The target, a cob(I)yrinic acid a,c-diamide adenosyltransferase from Ruminococcus, poses a mixed chemical problem. A strand edge offers backbone hydrogen bonds, while the helical surface beside it sets nonpolar patches among charged side chains. A 74-residue minibinder has to accommodate both at once.

Target sequence: MMRELLEKEAFGMVEIYYGEANGKTRLCTGTAIRAALKKKNVLMVSFGEDYDDYSGLFEIAPHITRLMLPANAGVREYFDHAARIAMTFRYSVLILDGVFDSVEKQQLSISEVDEFLSNAPDSLEIICTGEKVQERFLKIADEIVELRKG

Starting binder: GRELFLEIIVTNRRLGIEMVIEIYKDLSGEPKLPVSATLFRFSDPSEEEIDAILEKASNVKEIMTEYAKEEVDN

The predicted pose of the binder on its target:
């Protein structure tokens, strides 16, 4: 089936959570839990601080796999590693929590992330987050969630 | 009184729909949930497509409401 003909019902949706308000990682966590409750396999990749509030629940939840940036690892190498795992077709949901912050810090290029998002498997729902997001990614996203402080 | 804790804008670009969720803290107690949504249509989506985006917005609201409660001291 041609990908263009199925774009509306298609696999491979891109979502963005962004904004200056806190809570983006918690939104990722809640989304991952809800997907796992529907028996979807989730790969959650953290580019920022460790997320620990749900670790006990997620360690016994076989549908969620978490990656954290190792000390002394390069961010580009880490991103490439996560991308390779995502391409195994083991997962329905990929969360790149904090990836746009890594782009803002020039640890990842816009083109590298853009190429991954554009070539990702049709079966993969991808969620990307950061405080600020580059205009290119707003243009390719299917859904956008902006968190503003009150 | 009430203080706006979060404003969340959920946009579905394929449908041209934007919904706004406002979460307030009651400074005398726990967060309360006035929710407003603005529906903008770019195309003529099916009822199923509208329901899917409404479910997404509801999930975001539920997650972030629980988050807001945790930010209030006890």
């Amino acid at each position: 089936m041609m990908r263009e003909l199925l774009e509306k019902e298609a696999f491979g949706m891109v979502e963005i959570y962004y904004g200056e308000a806190n809570g983006k990682t918690r939104l990722c966590t809640g989304t991952a839990i809800r997907a796992a409750l529907k028996k979807k396999n989730v790969l959650m990749v953290s580019f920022g601080e460790d997320y620990d509030d749900y670790s006990g629940l997620f360690e016994i939840a076989p549908h969620i796999t978490r990656l954290m940036l190792p000390a002394n690892a390069g961010v580009r190498e880490y991103f490439d590693h996560a991308a390779r795992i995502a391409m195994t077709f083991r997962y329905s949901v990929l969360i790149l929590d904090g990836v746009f912050d890594s782009v803002e810090k020039q640890q990842l290029s816009i083109s590298e992330v853009d190429e991954f998002l554009s070539n990702a498997p049709d079966s993969l729902e991808i969620i990307c987050t950061g405080e600020k997001v580059q205009e290119r990614f707003l243009k390719i996203a299917d859904e956008i969630v902006e968190l503003r402080k009150g | 009184g009430r203080e706006l804790f979060l404003e969340i804008i959920v946009t579905n670009r394929r449908l041209g729909i934007e919904m706004v969720i406002e979460i307030y803290k009651d400074l005398s107690g726990e967060p309360k949930l006035p929710v407003s949504a603005t529906l903008f249509r770019f195309s003529d989506p099916s009822e199923e497509e509208i329901d899917a985006i409404l479910e997404k917005a509801s999930n975001v609201k539920e997650i972030m409401t629980e988050y807001a409660k945790e930010e209030v001291d006890n």

All structures and binding effects here are computed, not measured. Each step mutates the baseline, meaning the best design so far. Residues belong to the binder unless identified as the target's.

## Step 1: L15→W

Loop residue L15 has no steady contact with the target. Is L15→W likely to hurt the interaction?

Result: Yes, it is predicted to hurt greatly, and the variant cannot be placed on the target with confidence. The bulky indole may disturb the loop, though no contact explains the loss. The starting design remains the baseline.

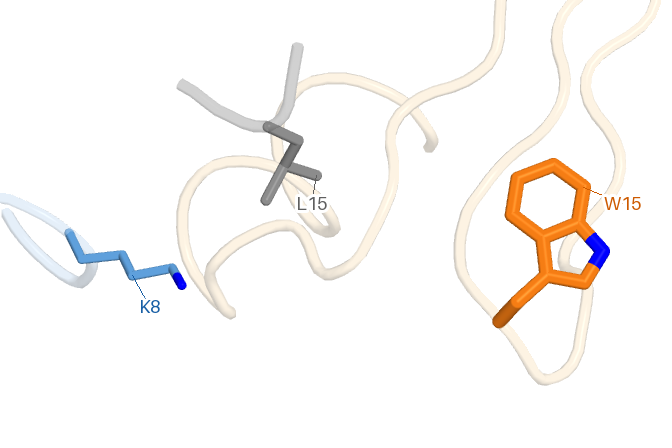
L15→W laid onto the baseline pose near target K8, with the old side chain gray, the new one orange and target residues blue. The close-ups each come from a single predicted structure, whose polar contacts are dashed; the text counts only contacts that most of the models share.

## Step 2: R13→P

Loop residue R13 hydrogen-bonds to the backbone of target L138, K139 and A141, rests against target K139 and I144, and pairs its backbone with target D142. What would you expect R13→P to do to binding strength?

Result: It should strengthen it greatly. P13 only grazes target A141, D142 and I144, and N12 loses its hydrogen bond to target E143, so contacts do not explain the gain. Proline restricts the backbone and may hold the loop in a useful shape. R13→P joins the baseline.

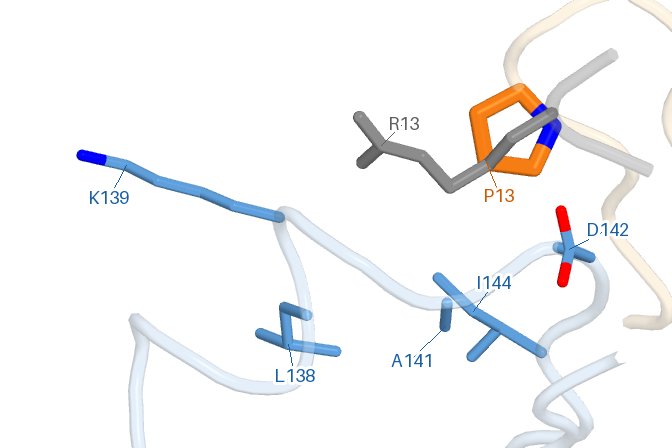
R13→P beside target L138, K139, A141, D142 and I144.

## Step 3: D73→L

D73, near the end of the helix, makes no lasting target contact. What is the predicted effect of D73→L on complex formation?

Result: Complex formation is predicted to be disfavoured. L73 makes no lasting contact either, and E62 stops packing against target R34, with no evident link between the two. The mutation is set aside.

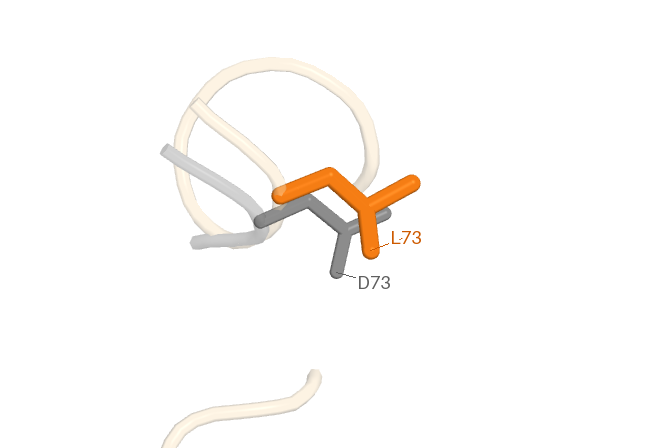
D73→L, with no target residue close enough to draw.

## Step 4: Y67→D

On the helix, Y67 lies across target N22, G23 and R26. Does Y67→D hurt or help binding?

Result: It is predicted to hurt badly. D67 touches target R26 and forms a salt bridge with it, but leaves target N22 and G23 uncovered. Elsewhere, R14 gains a salt bridge to target D142 and E62 loses its packing against target R34. The added charge pairs apparently cannot replace the ring's broad surface, so Y67 stays.

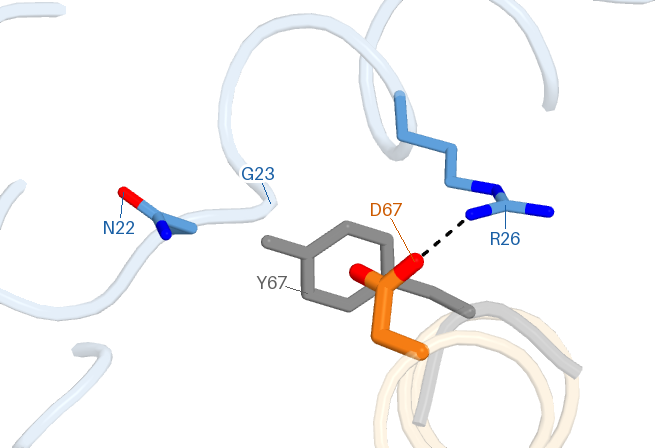
Y67→D beside target N22, G23 and R26.

## Step 5: E7→Y and I63→K

E7, on the first strand, meets target R148 through a backbone hydrogen bond and a salt bridge. Helix residue I63 nestles against target R26, L27, G30 and R34. Would you expect E7→Y with I63→K to help the binder engage?

Result: No, the pair should strongly hinder engagement. Y7 keeps the backbone bond and trades the salt bridge for packing, while K63 loses target R34. I8 and N12 gain contacts, but I9, E62 and Y67 lose some. A partly buried lysine charge may be costly, although this step cannot separate the mutations. Neither is kept.

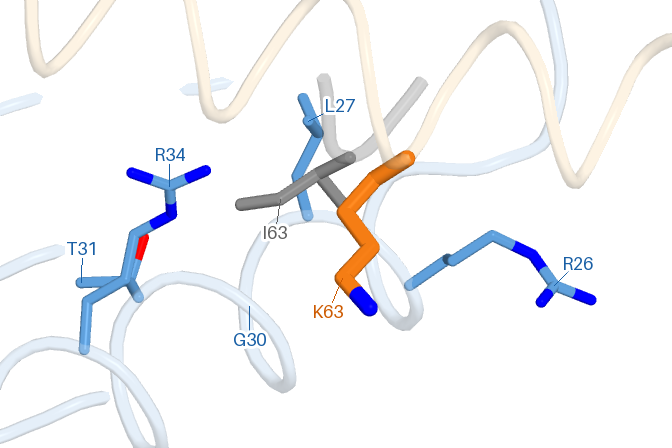
I63→K among target R26, L27, G30, T31 and R34.

## Step 6: E7→R and I9→H

E7 pairs its charge with target R148. Along the same strand, I9 leans on that arginine and shares a backbone bond with target E146. Is E7→R with I9→H likely to hurt the interaction?

Result: Yes, the predicted loss is large. Both backbone bonds survive, but the salt bridge and the packing against target R148 disappear. Repulsion between arginines, lost nonpolar contact or both could be responsible. The baseline stands.

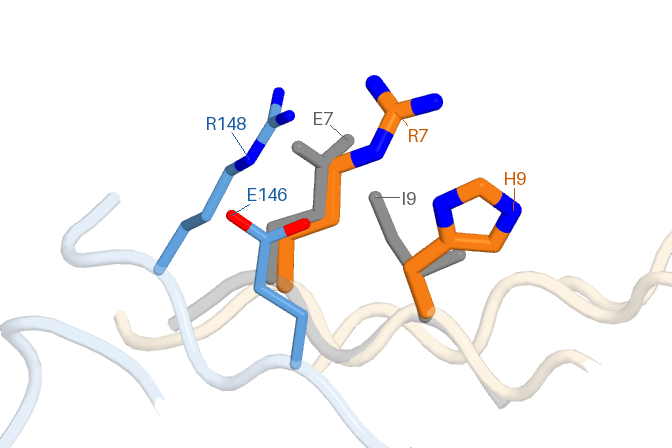
E7→R and I9→H opposite target E146 and R148.

## Step 7: K56→F and M64→L

On the helix, K56 forms salt bridges with target E15 and E143 and lies against the latter, while M64 covers target G23 and L27. What should K56→F with M64→L do to binding strength?

Result: It is expected to weaken it greatly, and no reliable bound arrangement emerges. Phenylalanine would leave the target's acids without their positive partner, a plausible cause, though either mutation could contribute. Both are dropped.

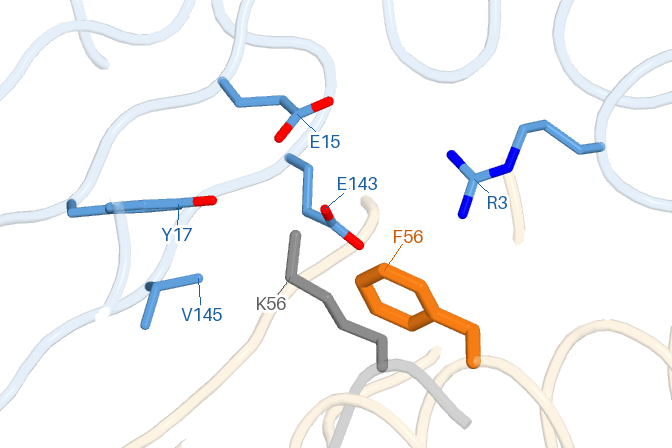
K56→F with target R3, E15, Y17, E143 and V145.

## Step 8: E62→N

Helix residue E62 lies along target R34 and forms a salt bridge with it. How is E62→N predicted to affect complex formation?

Result: Complex formation is predicted to be disfavoured. N62 scarcely reaches the arginine, probably because the shorter, neutral amide gives up both length and charge attraction. E62 stays.

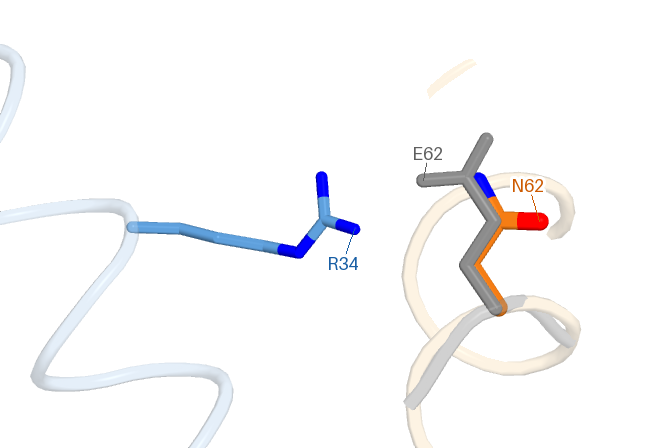
E62→N beside target R34.

## Step 9: Y67→T

The ring of Y67 spans target N22, G23 and R26. Does Y67→T hurt or help binding?

Result: It hurts predicted binding. T67 reaches only target R26, and I63 loses contact with that residue. Like aspartate, threonine seems too small to cover the target's loop. The baseline keeps tyrosine.

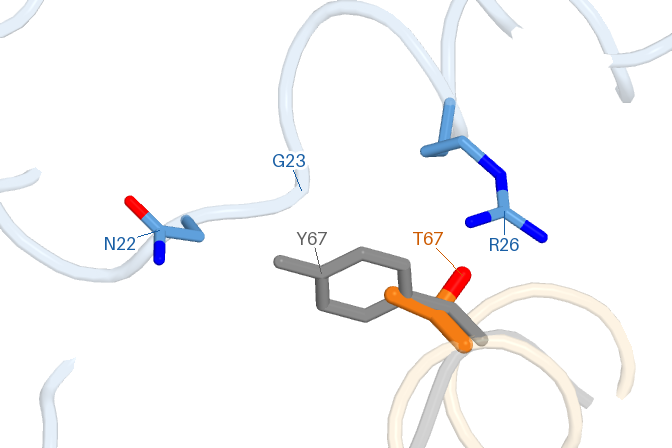
Y67→T beside target N22, G23 and R26.

## Step 10: V60→I

From the helix, V60 contacts target L27 and V145. Would you expect V60→I to help the binder engage?

Result: No, it should hinder engagement. I60 has the same partners and N12 gains packing against target E143, so the contacts offer no clear explanation. The extra carbon may crowd a space that valine already fills. V60 stays.

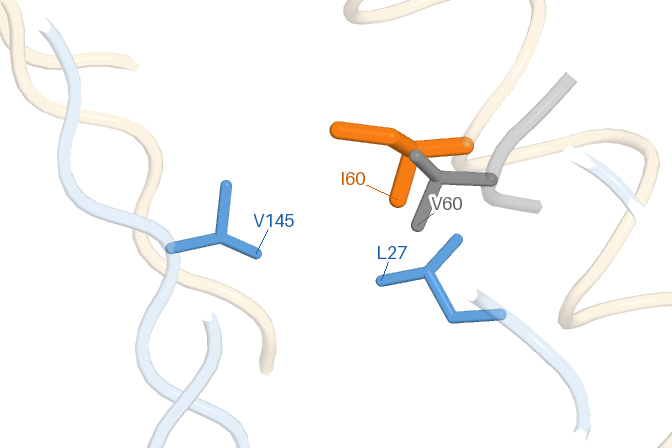
V60→I beside target L27 and V145.

## Step 11: Y67→R

Y67 still rests on target N22, G23 and R26. Is Y67→R likely to hurt the interaction?

Result: Yes, it is predicted to hurt severely. R67 touches target G23 and R26 but misses target N22, and E62 no longer packs against target R34. Like charges near target R26 may add to the cost of losing the ring. Tyrosine stays, with both charged replacements faring worse than neutral threonine.

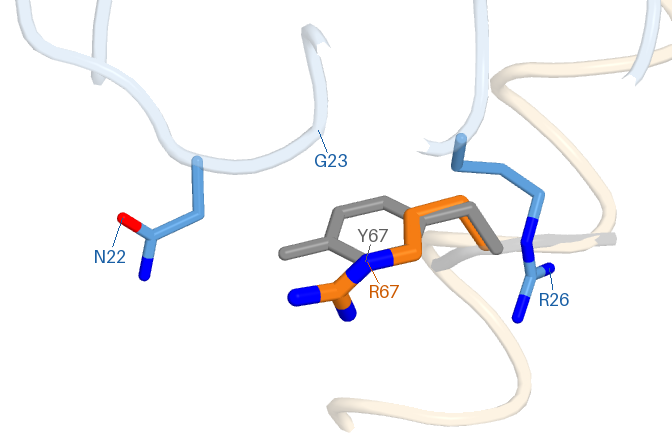
Y67→R beside target N22, G23 and R26.

## Step 12: L6→D

L6, on the first strand, lightly brushes target A21, L147, R148 and G150. What is the predicted effect of L6→D on complex formation?

Result: Complex formation is predicted to be strongly disfavoured. D6 also makes only glancing contacts, exchanging target L147 for target K149, while N12 and M64 gain packing. These shifts explain little, but a carboxylate may be poorly hydrated in a sheltered spot that suits leucine. L6 is retained.

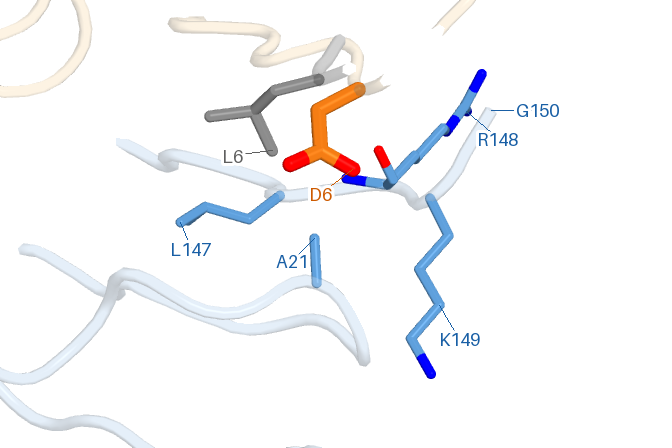
L6→D near target A21, L147, R148, K149 and G150.

## Step 13: V10→A and E55→D

Strand residue V10 sits against target V145, and helix residue E55 forms a salt bridge with target K38. Does V10→A with E55→D hurt or help binding?

Result: The pair is predicted to hurt greatly, leaving the binder's placement uncertain. Alanine could open a cavity and aspartate could fall short of the lysine, but their shares of the loss are unknown. Neither is carried forward.

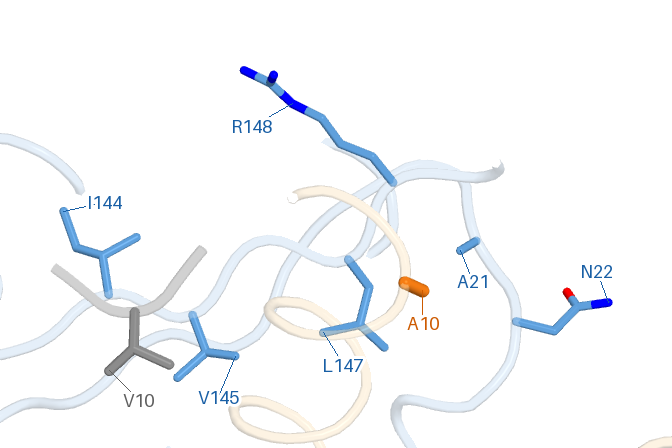
V10→A laid onto the baseline pose, with target residues including I144, V145 and L147.

## Step 14: E7→Y

E7 holds target R148 by both backbone and charge. Would you expect E7→Y alone to help the binder engage?

Result: No, predicted engagement is about the same. Y7 keeps the backbone bond and lies against the arginine, which may offset the lost salt bridge. I8 and I9 gain packing along the target strand, while E62 loses its packing against target R34. This points to I63→K as the main liability in step 5. The baseline keeps E7.

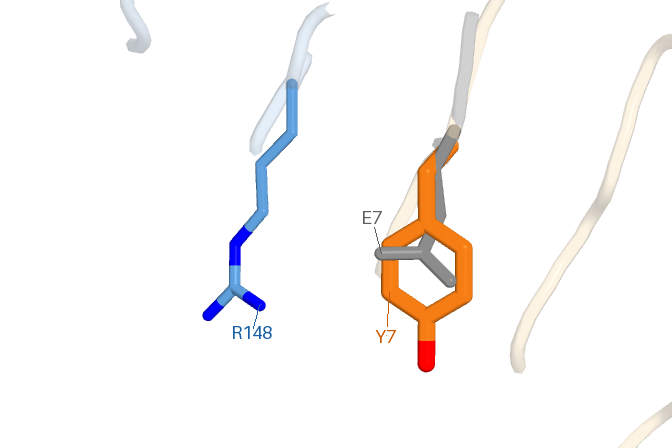
E7→Y beside target R148.

## Step 15: R41→I

R41, on the third strand, has no persistent target contact. Is R41→I likely to hurt the interaction?

Result: No, it is predicted to help. I41 also stays off the target, so the interface does not explain the gain. Beta-branched isoleucine suits strands and may steady the binder's fold. R41→I joins R13→P in the baseline.

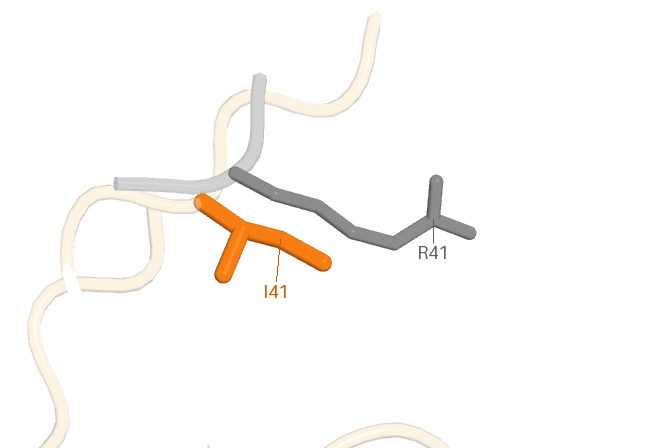
R41→I, with no target residue close enough to draw.

## Step 16: D51→E

Helix residue D51 makes no steady target contact. What would you expect D51→E to do to binding strength, if anything?

Result: Essentially nothing, by prediction. E51 keeps the charge and likewise finds no target partner, so its extra length probably matters little. D51 stays.

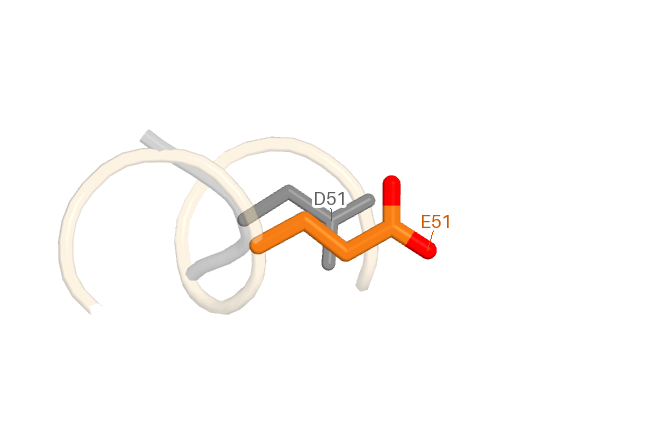
D51→E, with no target residue close enough to draw.

## Step 17: I53→F and D73→L

Neither I53 nor D73, both on the helix, consistently touches the target. How is I53→F with D73→L predicted to affect complex formation?

Result: Complex formation is predicted to be favoured. F53 just reaches target E143, and L73 still has no steady contact. Since D73→L alone is unfavourable in step 3, F53 may be responsible, perhaps by filling space within the binder. However, that step uses a different baseline, and I53→F is not tested alone. Both mutations are carried forward.

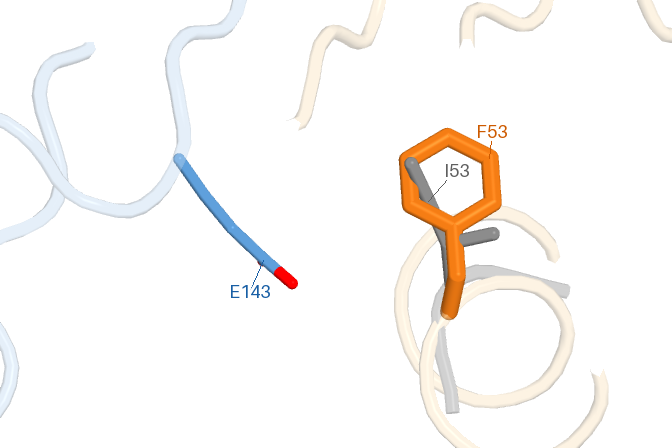
I53→F near target E143.

## Step 18: F5→I and L6→I

On the first strand, F5 shares a backbone hydrogen bond with target G150, and L6 skims target A21, L147, R148 and G150. Does F5→I with L6→I hurt or help binding?

Result: Neither, as predicted binding hardly changes. I5 preserves the backbone bond, and I6 settles against target A21. Unlike aspartate, isoleucine keeps position 6 nonpolar, which may explain the tolerance. The baseline is unchanged.

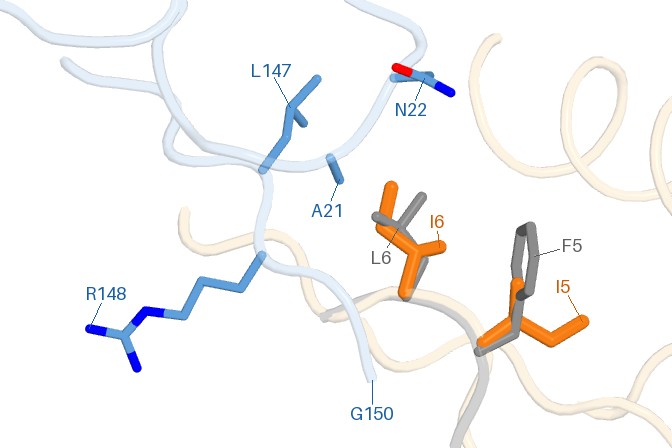
F5→I and L6→I near target A21, N22, L147, R148 and G150.

## Step 19: N59→D and M64→L

On the helix, N59 touches and hydrogen-bonds to target R34, while M64 rests on target G23 and L27. Would you expect N59→D with M64→L to help the binder engage?

Result: No, modelled engagement seems unaffected. D59 stays against target R34 and forms a salt bridge, and L64 adds target L147 to its contacts. E55, however, loses its bridge to target K38, so gains and losses may cancel. The tolerance of L64 here casts suspicion on K56→F in step 7, without isolating it. Neither mutation is kept.

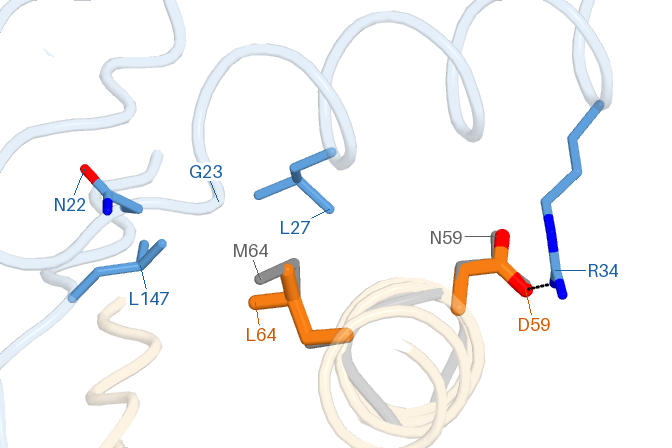
N59→D and M64→L with target N22, G23, L27, R34 and L147.

## What this target wants

The best design carries R13→P, R41→I, I53→F and D73→L. It is predicted to bind far better than the start, with a confidently modelled interface.

Final binder: GRELFLEIIVTNPRLGIEMVIEIYKDLSGEPKLPVSATLFIFSDPSEEEIDAFLEKASNVKEIMTEYAKEEVLN

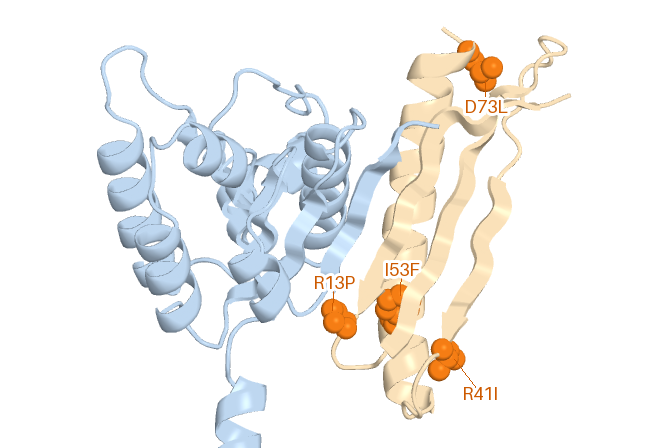
The final complex, with the target pale blue, the binder pale orange and side chains that differ from the start as orange spheres.

The predictions favour a binder strand whose backbone, at positions 5, 7, 9 and 11, pairs with target G150, R148, E146 and I144. Nonpolar side chains accompany it, with leucine or isoleucine at 6 and with I8, I9 and V10 against target L147, R148 and V145. Position 7 can meet target R148 with either glutamate or tyrosine.

On the helix, they favour a nonpolar face over target L27 and its neighbours: compact valine at 60, isoleucine at 63, methionine or possibly leucine at 64, and tyrosine at 67 across target N22, G23 and R26. Complementary charges border this face. K56 meets target E15, E125 and E143, while E55, E62 and E70 meet target K38, R34 and R26. Of these charges, only E62 is tested by a single mutation.

The predictions disfavour an acid at 6, tryptophan at 15, extra bulk at 60, a short neutral side chain at 62, small or charged residues at 67 and, probably, lysine at 63. The retained side chains all touch the target lightly or not at all, which suggests preserving the contacting face and seeking gains in the structure that supports it.